User: How does a nanobody hold a surface where charged side chains, which water solvates well, lie among small nonpolar patches? The target is the M949_RS01915 family surface polysaccharide biosynthesis protein from Mucilaginibacter.

Target sequence: MRYKFTILLFLALLSSQLSKAQTYVKEILHDKVPVAFTGKLIDAYEFKDAAGLHLYILTKTEETSKVSIFGFGYTQHNGVFVKDWEIRDFSDLGILLRYTYTKIIDIDKDGLLESIFVYQLDPDRGDGSTWKMMVHYKNVKYVFRVHVPELDEDEYSVKWDKSFETLPKSVRKYLIDYWNMVADKEDLKGRYVLTDKIK

Starting nanobody: QVQLVESGGGLVQAGGSLRLSCAASGFTLSSYIAYWYRQAPGKEREWVAAISSDSDIIRYADSVKGRFTISRDNAKNTVYLQMNSLKPEDTAVYYCNVIRLRPRGGPDNYWGQGTQVTVSA

Here is the predicted structure of the unmutated complex.
Amino acid sequence: MRYKFTILLFLALLSSQLSKAQTYVKEILHDKVPVAFTGKLIDAYEFKDAAGLHLYILTKTEETSKVSIFGFGYTQHNGVFVKDWEIRDFSDLGILLRYTYTKIIDIDKDGLLESIFVYQLDPDRGDGSTWKMMVHYKNVKYVFRVHVPELDEDEYSVKWDKSFETLPKSVRKYLIDYWNMVADKEDLKGRYVLTDKIK
Amino acid sequence: QVQLVESGGGLVQAGGSLRLSCAASGFTLSSYIAYWYRQAPGKEREWVAAISSDSDIIRYADSVKGRFTISRDNAKNTVYLQMNSLKPEDTAVYYCNVIRLRPRGGPDNYWGQGTQVTVSA
């Protein structure tokens, strides 16, 4: 009996040494979100990286004439979550969250995780719709926009905001490939693909 | 005045070892993530290693894993890179970089001037 207790204590100590912090991402349920938030919860993530423990929270509000979305990023300091950034957008005609394309990943393997969030403004509007891909890299926001017109002969656009050029090359390549995966899955026409030549 | 200064570079034969140091002044490293980068002639700067502020998370590029060790001493305000089993391919200028994420914006982000490492065949 004493020998068994000694072995269990030793294994417990070994287990605590082997459980040193690792990066992770996990989706969390509504009742496990440790901060107050505006709107209806769509997705929530807890993740750990070299900057500590984080939350990423996606919410939506629907009013009679207005749909709004919110994205909130938090980092924990001394047991308290502090908001680092937020995304807000709205439309009179609707927003479709493409939450299945949400991704939290270490793109450049530097120990800090990046987040990708995709949504669509005015998805059923007769004059076309707009896709947005929001990226946070080291807490800095980068936005990709695609306008898909109702008729193929009408004007379309595919744009990063100006700051895309400040991202590392490996990160830019990953984001190009990621959008092109989304475009392929959503049956967007070839002119909506992203190349390294798009400004 | 904020400054990072790398030291410990030099000329070494293949198979040898070097220890790089990165000393911070004008600010306290204890809340910063620390990185080593390197840039060989004619190549883009590449990431080498990362260490979190409390040393809980440590990452290495595949090309240096098992040979290089990043460490930090917050009391001395210094980050280290122990480089063992050096290869000619490790020849580069090595840069220290430290980052602290801040609310509502980009990070506090500082770079050193670099230290040359040359590995002869």
């Amino acid at each position: 009996m004493r020998y068994k207790f000694t072995i269990l204590l030793f294994l417990a100590l070994l287990s605590s040494q082997l459980s040193k912090a690792q990066t992770y991402v996990k989706e969390i349920l509504h009742d496990k979100v440790p901060v107050a938030f505006t709107g209806k919860l769509i997705d929530a993530y807890e993740f750990k990286d070299a900057a500590g423990l984080h939350l990423y929270i996606l919410t939506k509000t629907e009013e009679t004439s207005k749909v709004s979305i919110f994205g909130f990023g938090y980092t924990q300091h001394n047991g308290v979550f502090v908001k680092d950034w937020e995304i807000r957008d709205f439309s009179d005609l609707g927003i479709l969250l493409r939450y299945t394309y949400t991704k939290i990943i270490d793109i450049d393997k530097d120990g800090l995780l990046e987040s990708i969030f995709v949504y669509q403004l005015d998805p059923d509007r007769g004059d076309g719709s707009t896709w947005k891909m929001m990226v946070h890299y080291k807490n800095v926001k980068y936005v990709f926009r695609v306008h898909v017109p109702e008729l193929d002969e009408d004007e379309y656009s595919v744009k990063w905001d100006k700051s895309f050029e400040t991202l590392p090359k490996s990160v830019r390549k990953y984001l190009i490939d990621y959008w092109n995966m989304v475009a392929d899955k959503e049956d967007l026409k070839g002119r909506y693909v992203l190349t390294d030549k798009i400004k | 005045q904020v400054q990072l200064v790398e030291s410990g570079g030099g000329l070494v034969q293949a198979g040898g070892s070097l220890r790089l140091s990165c000393a911070a002044s004008g600010f306290t490293l204890s809340s910063y993530i620390a990185y080593w980068y390197r840039q060989a002639p004619g190549k883009e700067r590449e990431w080498v290693a990362a260490i979190s502020s409390d040393s809980d998370i440590i990452r290495y590029a595949d090309s240096v894993k098992g040979r290089f060790t990043i460490s930090r001493d917050n009391a001395k305000n210094t980050v280290y890179l122990q480089m063992n089993s050096l290869k000619p391919e490790d020849t580069a200028v090595y840069y220290c970089n430290v980052i602290r994420l801040r609310p509502r914006g980009g990070p506090d982000n500082y770079w050193g001037q670099g230290t040359q490492v040359t590995v002869s065949a």

Advisor: It has to cover those patches without burying charges unpaired. The nanobody's Ile33 lies against the target's Ala50, Ala51 and Leu112, its Trp47 meets Lys109 and Asp110, and its CDR3 reaches Val82, Lys138 and Asn139. Numbering is sequential along each chain, not an antibody scheme. Every structure and binding effect here is computed, not measured.

User: Does I99L push the predicted affinity up or down?

Advisor: Up. In CDR3, both Ile99 and Leu99 rest against the target's Lys138. Moving the branch away from the backbone may suit the lysine's hydrocarbon stem, though the unchanged contact doesn't explain the gain. This mutant becomes the running best.

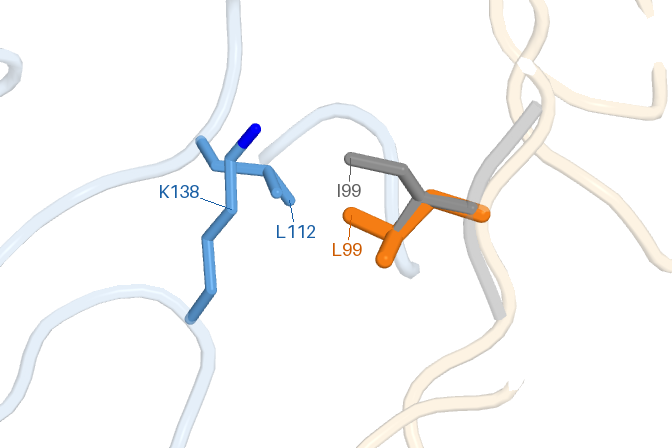
I99L beside target Leu112 and Lys138, with the old side chain gray, the new one orange and target residues blue. Only one of the repeated predictions is pictured each time, with dashes for its possible hydrogen bonds; some don't hold up in repeat predictions, and the text doesn't count them.

User: Would Y35V hurt the binder's grip?

Advisor: Yes, it is predicted to weaken binding greatly. Tyr35 in CDR1 lies against the target's Asp110, whereas the valine mutant has no reliable pose. Valine may be too short to replace the ring, so tyrosine stays.

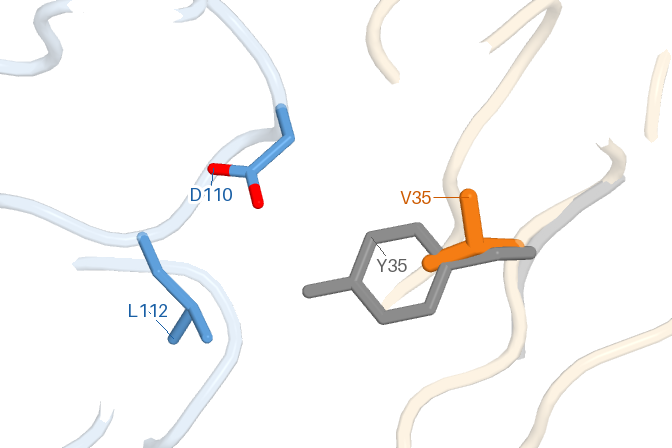
Y35V laid onto the earlier design's pose, near target Asp110 and Leu112.

User: Would you expect P103E to help the binder engage?

Advisor: No, it should hinder engagement severely. Pro103 in CDR3 touches the target's Val82, and no dependable complex emerges with glutamate. The substitution frees the backbone and brings charge to a nonpolar contact, either of which could be costly. Proline is kept.

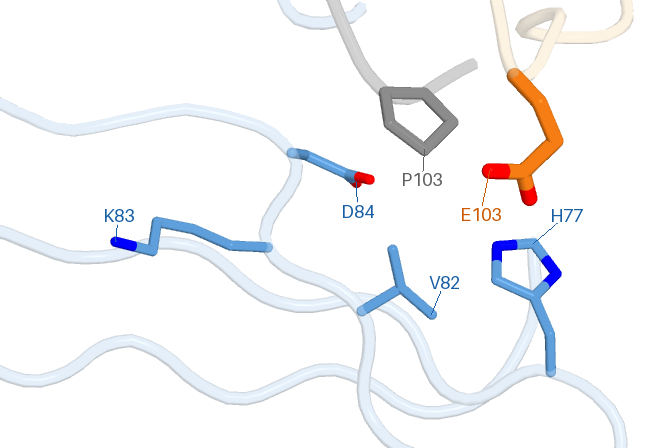
P103E laid onto the earlier design's pose, near target His77, Val82, Lys83 and Asp84.

User: Which way does Y35T move affinity?

Advisor: Far down, by prediction. Tyrosine's contact with the target's Asp110 gives way to an uncertain pose. Threonine has a hydroxyl too, but on a short side chain, which apparently cannot stand in for the ring.

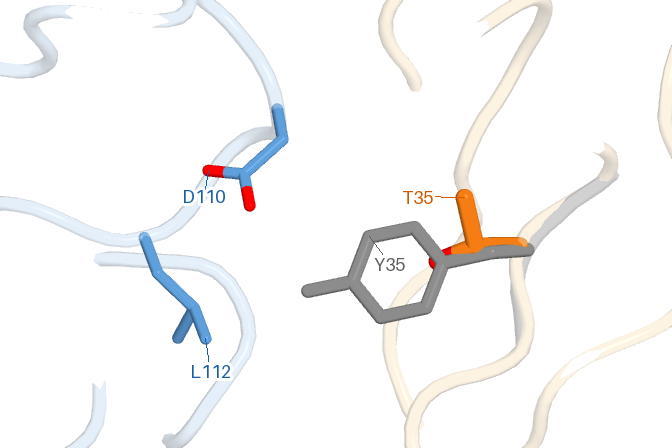
Y35T laid onto the earlier design's pose, near target Asp110 and Leu112.

User: Does Y35L loosen the binder's hold?

Advisor: Yes, the computed loss is large. Leucine is bigger than valine or threonine, yet this mutant cannot be placed with confidence either. The surface at the target's Asp110 may need a ring's flat shape and reach, so Tyr35 remains.

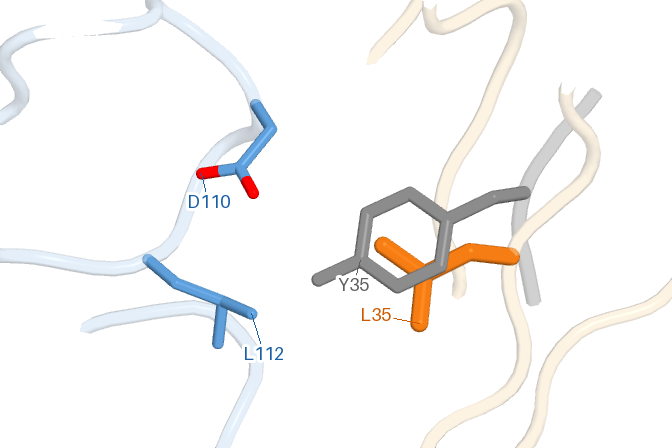
Y35L with target Asp110 and Leu112.

User: Should Y35F/L101A help engagement?

Advisor: No, it is expected to hinder it badly. Tyr35 meets the target's Asp110, while Leu101 in CDR3 spans Ala51, Lys138 and Asn139. Removing the hydroxyl from one and most of the side chain from the other leaves no trustworthy pose. This mutant cannot tell us which matters, and neither is adopted.

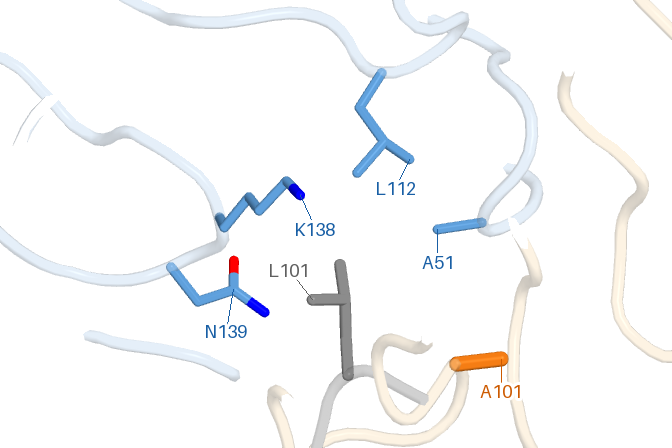
L101A, from the Y35F/L101A mutant, with target Ala51, Leu112, Lys138 and Asn139.

User: Does L101T alone raise or lower affinity?

Advisor: It lowers predicted affinity sharply. Leucine bridges the target's Ala51, Lys138 and Asn139, but with threonine the binding mode is unresolved. A shorter, more polar side chain probably leaves that space poorly filled. Leucine stays.

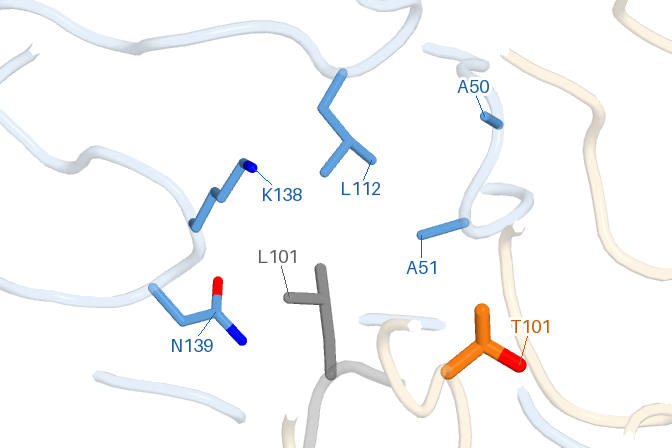
L101T laid onto the earlier design's pose, near target Ala51, Lys138 and Asn139.

User: Would S53D weaken the grip?

Advisor: Yes, greatly, according to the prediction. Ser53 in CDR2 only grazes the target's Ala50, yet the aspartate mutant has no convincing pose. So light a contact explains little, though added negative charge near the target's Asp49 could be unfavorable. Serine is retained.

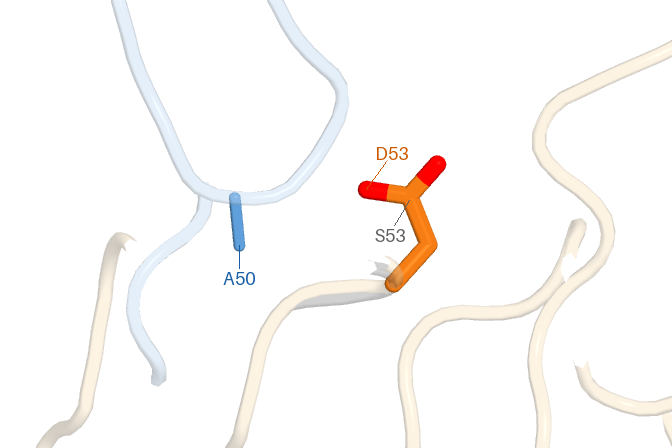
S53D with target Ala50.

User: Do you expect L101Y to aid engagement?

Advisor: Yes, it should help. Tyr101 keeps leucine's contacts with the target's Ala51, Lys138 and Asn139 and also reaches His54, suggesting that the larger ring fills the space better. Elsewhere, the binder's Tyr37 gains a hydrogen bond to Lys138, its Glu44 a salt bridge with Arg172, and its Arg59 contact with Asp110. The running best is now I99L/L101Y.

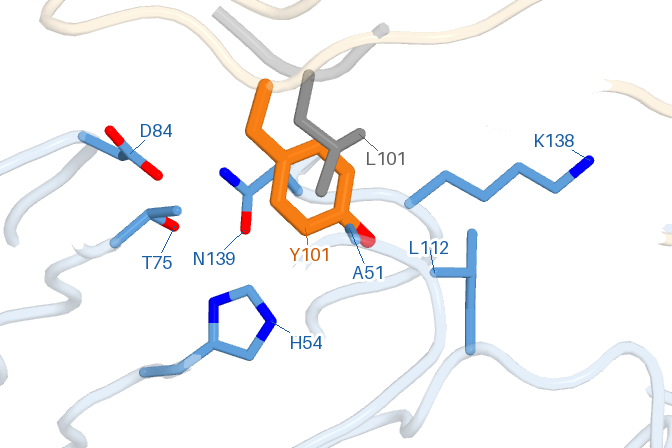
L101Y with target Ala51, His54, Lys138 and Asn139.

User: Does I57L/Y101I send affinity up or down?

Advisor: Steeply down, as modelled. Ile57 in CDR2 lies on the target's Asp49 and Ala50, and Tyr101 covers the patch around His54. The mutant has no credible pose. Losing the ring is a plausible cause, but the altered branching at 57 may contribute. Both substitutions are dropped.

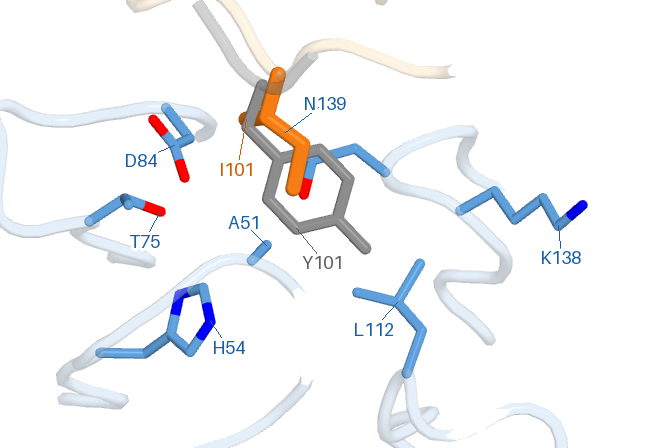
Y101I, from the I57L/Y101I mutant, with target Ala51, His54, Lys138 and Asn139.

User: Would P103M hurt binding?

Advisor: Yes, predicted binding weakens. Methionine touches the target's His77 and Val82, just as proline does in the running best, so the contacts don't explain the loss. Since glutamate also fares poorly here, proline's restraint on the loop may be what counts. It stays.

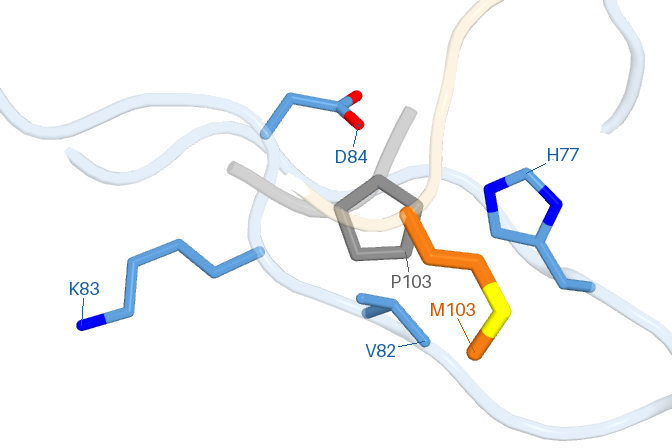
P103M with target His77 and Val82.

User: Is S52D likely to help the binder engage?

Advisor: No, it should be a major hindrance. Like serine, Asp52 in CDR2 sits against the target's Ala50, but the binder's Asp56 loses its salt bridge with Lys48. A carboxylate facing a methyl group may pay for shedding water and unsettle the loop. Ser52 is kept.

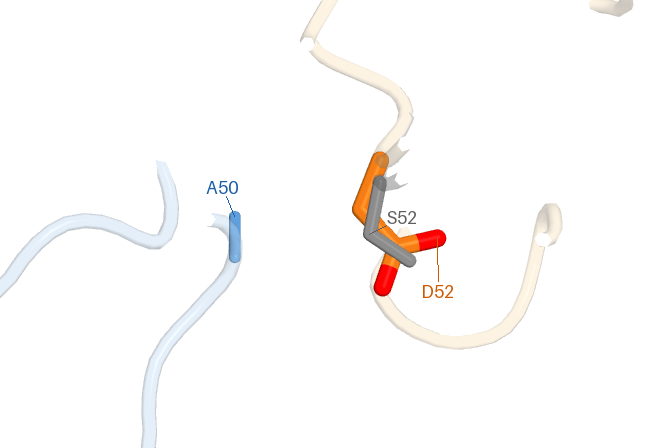
S52D with target Ala50.

User: Where does S52T/R59G take affinity?

Advisor: Far lower, in the prediction. Ser52 touches the target's Ala50, while Arg59, also in CDR2, hydrogen bonds to the backbone of Ala21 and lies against Asp110. The mutant's placement is uncertain. Glycine cannot supply arginine's side-chain interactions and threonine might crowd Ala50, but their effects are inseparable here. Neither carries forward.

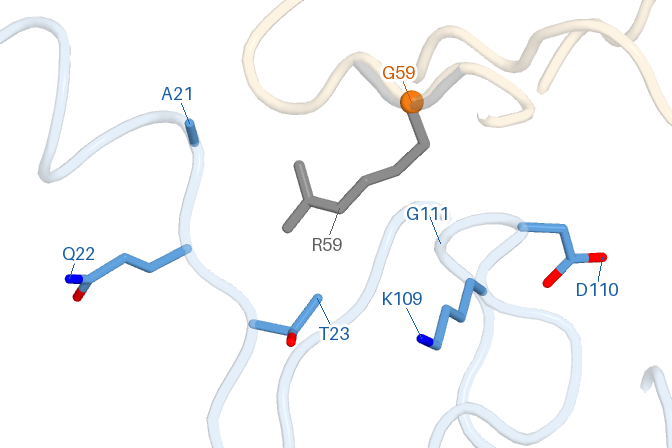
R59G, from the S52T/R59G mutant laid onto the earlier design's pose, near target Ala21, Thr23 and Asp110.

User: Would L29I/G106L hurt the grip?

Advisor: No, it is predicted to improve it. Position 29 in CDR1 has no consistent target contact with either residue. In CDR3, Gly106 has none either, while Leu106 just brushes the target's Val140. That nonpolar touch or a change in loop shape might help, but neither substitution can be credited alone. Both join the running best.

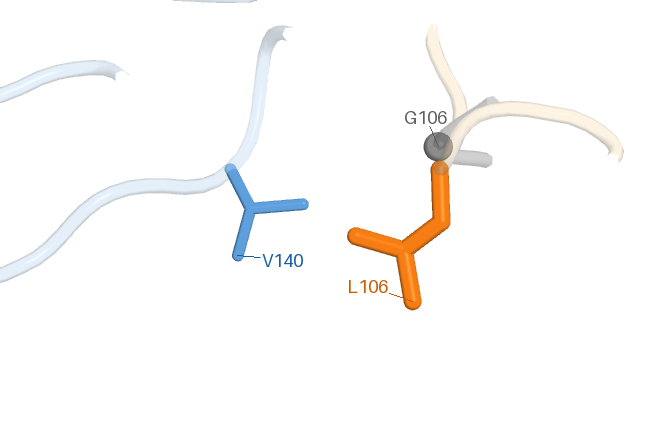
G106L, from the L29I/G106L mutant, with target Val140.

User: Would you expect Y35F by itself to help?

Advisor: Yes, engagement should improve. Phe35 keeps tyrosine's contact with the target's Asp110 and adds Leu112, although the binder's Tyr101 loses touch with that leucine. The ring seems to be what matters, and it may sit better without the hydroxyl. This casts suspicion on L101A in the earlier pair, though the background differs. Y35F enters the running best.

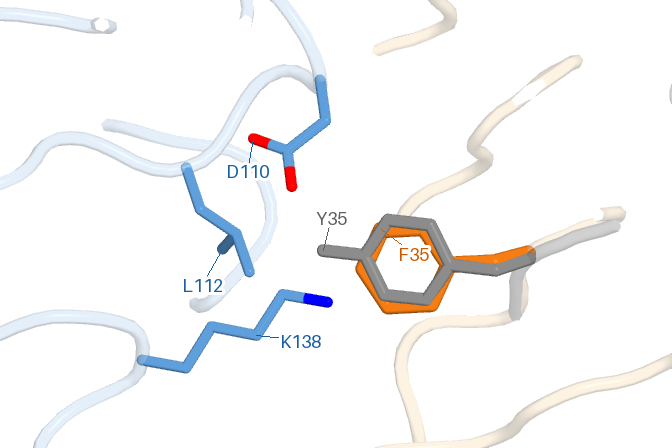
Y35F with target Asp110, Leu112 and Lys138.

User: Does Y101H shift affinity up or down?

Advisor: Down, by a large computed margin. His101 still touches the target's Ala51 and Asn139, even hydrogen bonding to the latter, but loses His54 and Lys138. The binder's Ile57 picks up contact with Ala21. These gains apparently cannot offset a smaller, more polar ring, so tyrosine stays.

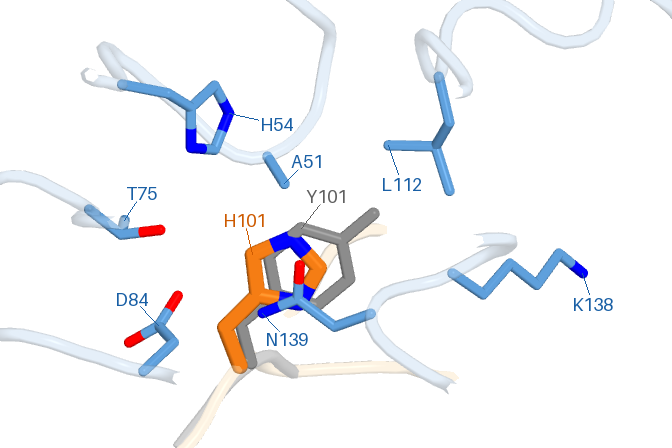
Y101H with target Ala51, His54, Lys138 and Asn139.

User: Would D56L cost the binder any grip?

Advisor: No, predicted binding holds about steady. Asp56 in CDR2 forms a salt bridge with the target's Lys48. Leu56 instead leans on Lys20, and the binder's Ile57 gains contact with Ala21. The new packing may roughly balance the lost charge pair. With no clear gain, aspartate remains.

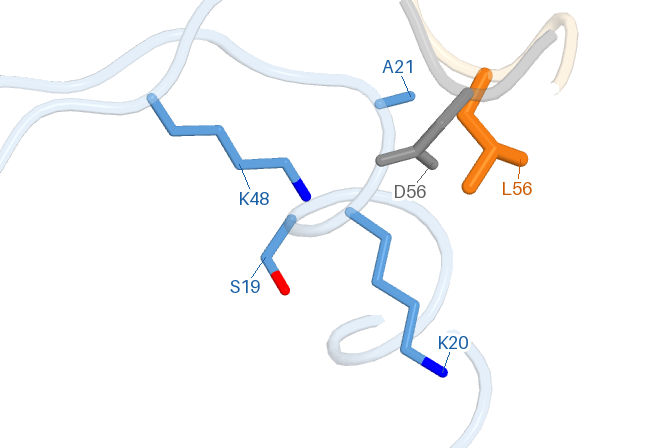
D56L with target Lys20, Ala21 and Lys48.

User: Which design comes out best overall?

Advisor: L29I/Y35F/I99L/L101Y/G106L, which has a confidently modelled interface and is predicted to bind far better than the starting nanobody.

Final sequence: QVQLVESGGGLVQAGGSLRLSCAASGFTISSYIAFWYRQAPGKEREWVAAISSDSDIIRYADSVKGRFTISRDNAKNTVYLQMNSLKPEDTAVYYCNVLRYRPRGLPDNYWGQGTQVTVSA

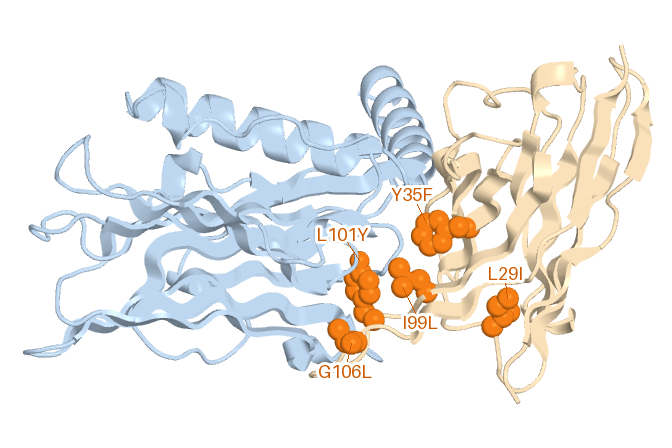
The final complex, with the target pale blue, the binder pale orange and side chains that differ from the start as orange spheres.

User: What does this target want from a binder?

Advisor: The predictions favor large rings at two binder positions: phenylalanine at 35, against the target's Asp110 and Leu112, and tyrosine at 101, across Ala51, His54, Lys138 and Asn139. They also favor leucine at 99 beside Lys138, proline at 103 against His77 and Val82, and Ile29 with Leu106 as a pair.

Around these, the binder's Ile33 and Ile57 cover the target's Ala50 region, and its Trp47 and Arg59 meet Asp110. Its Tyr37 hydrogen bonds to Lys138, and its Arg104 pairs backbone to backbone with Lys83 and Asp84. None of these is varied alone, so their individual worth is unknown. Position 56 accepts aspartate or leucine.

The predictions argue against valine, threonine or leucine at 35, threonine or histidine at 101, and glutamate or methionine at 103. Beside the target's Ala50, they favor keeping small, neutral serines at 52 and 53 and avoiding aspartate.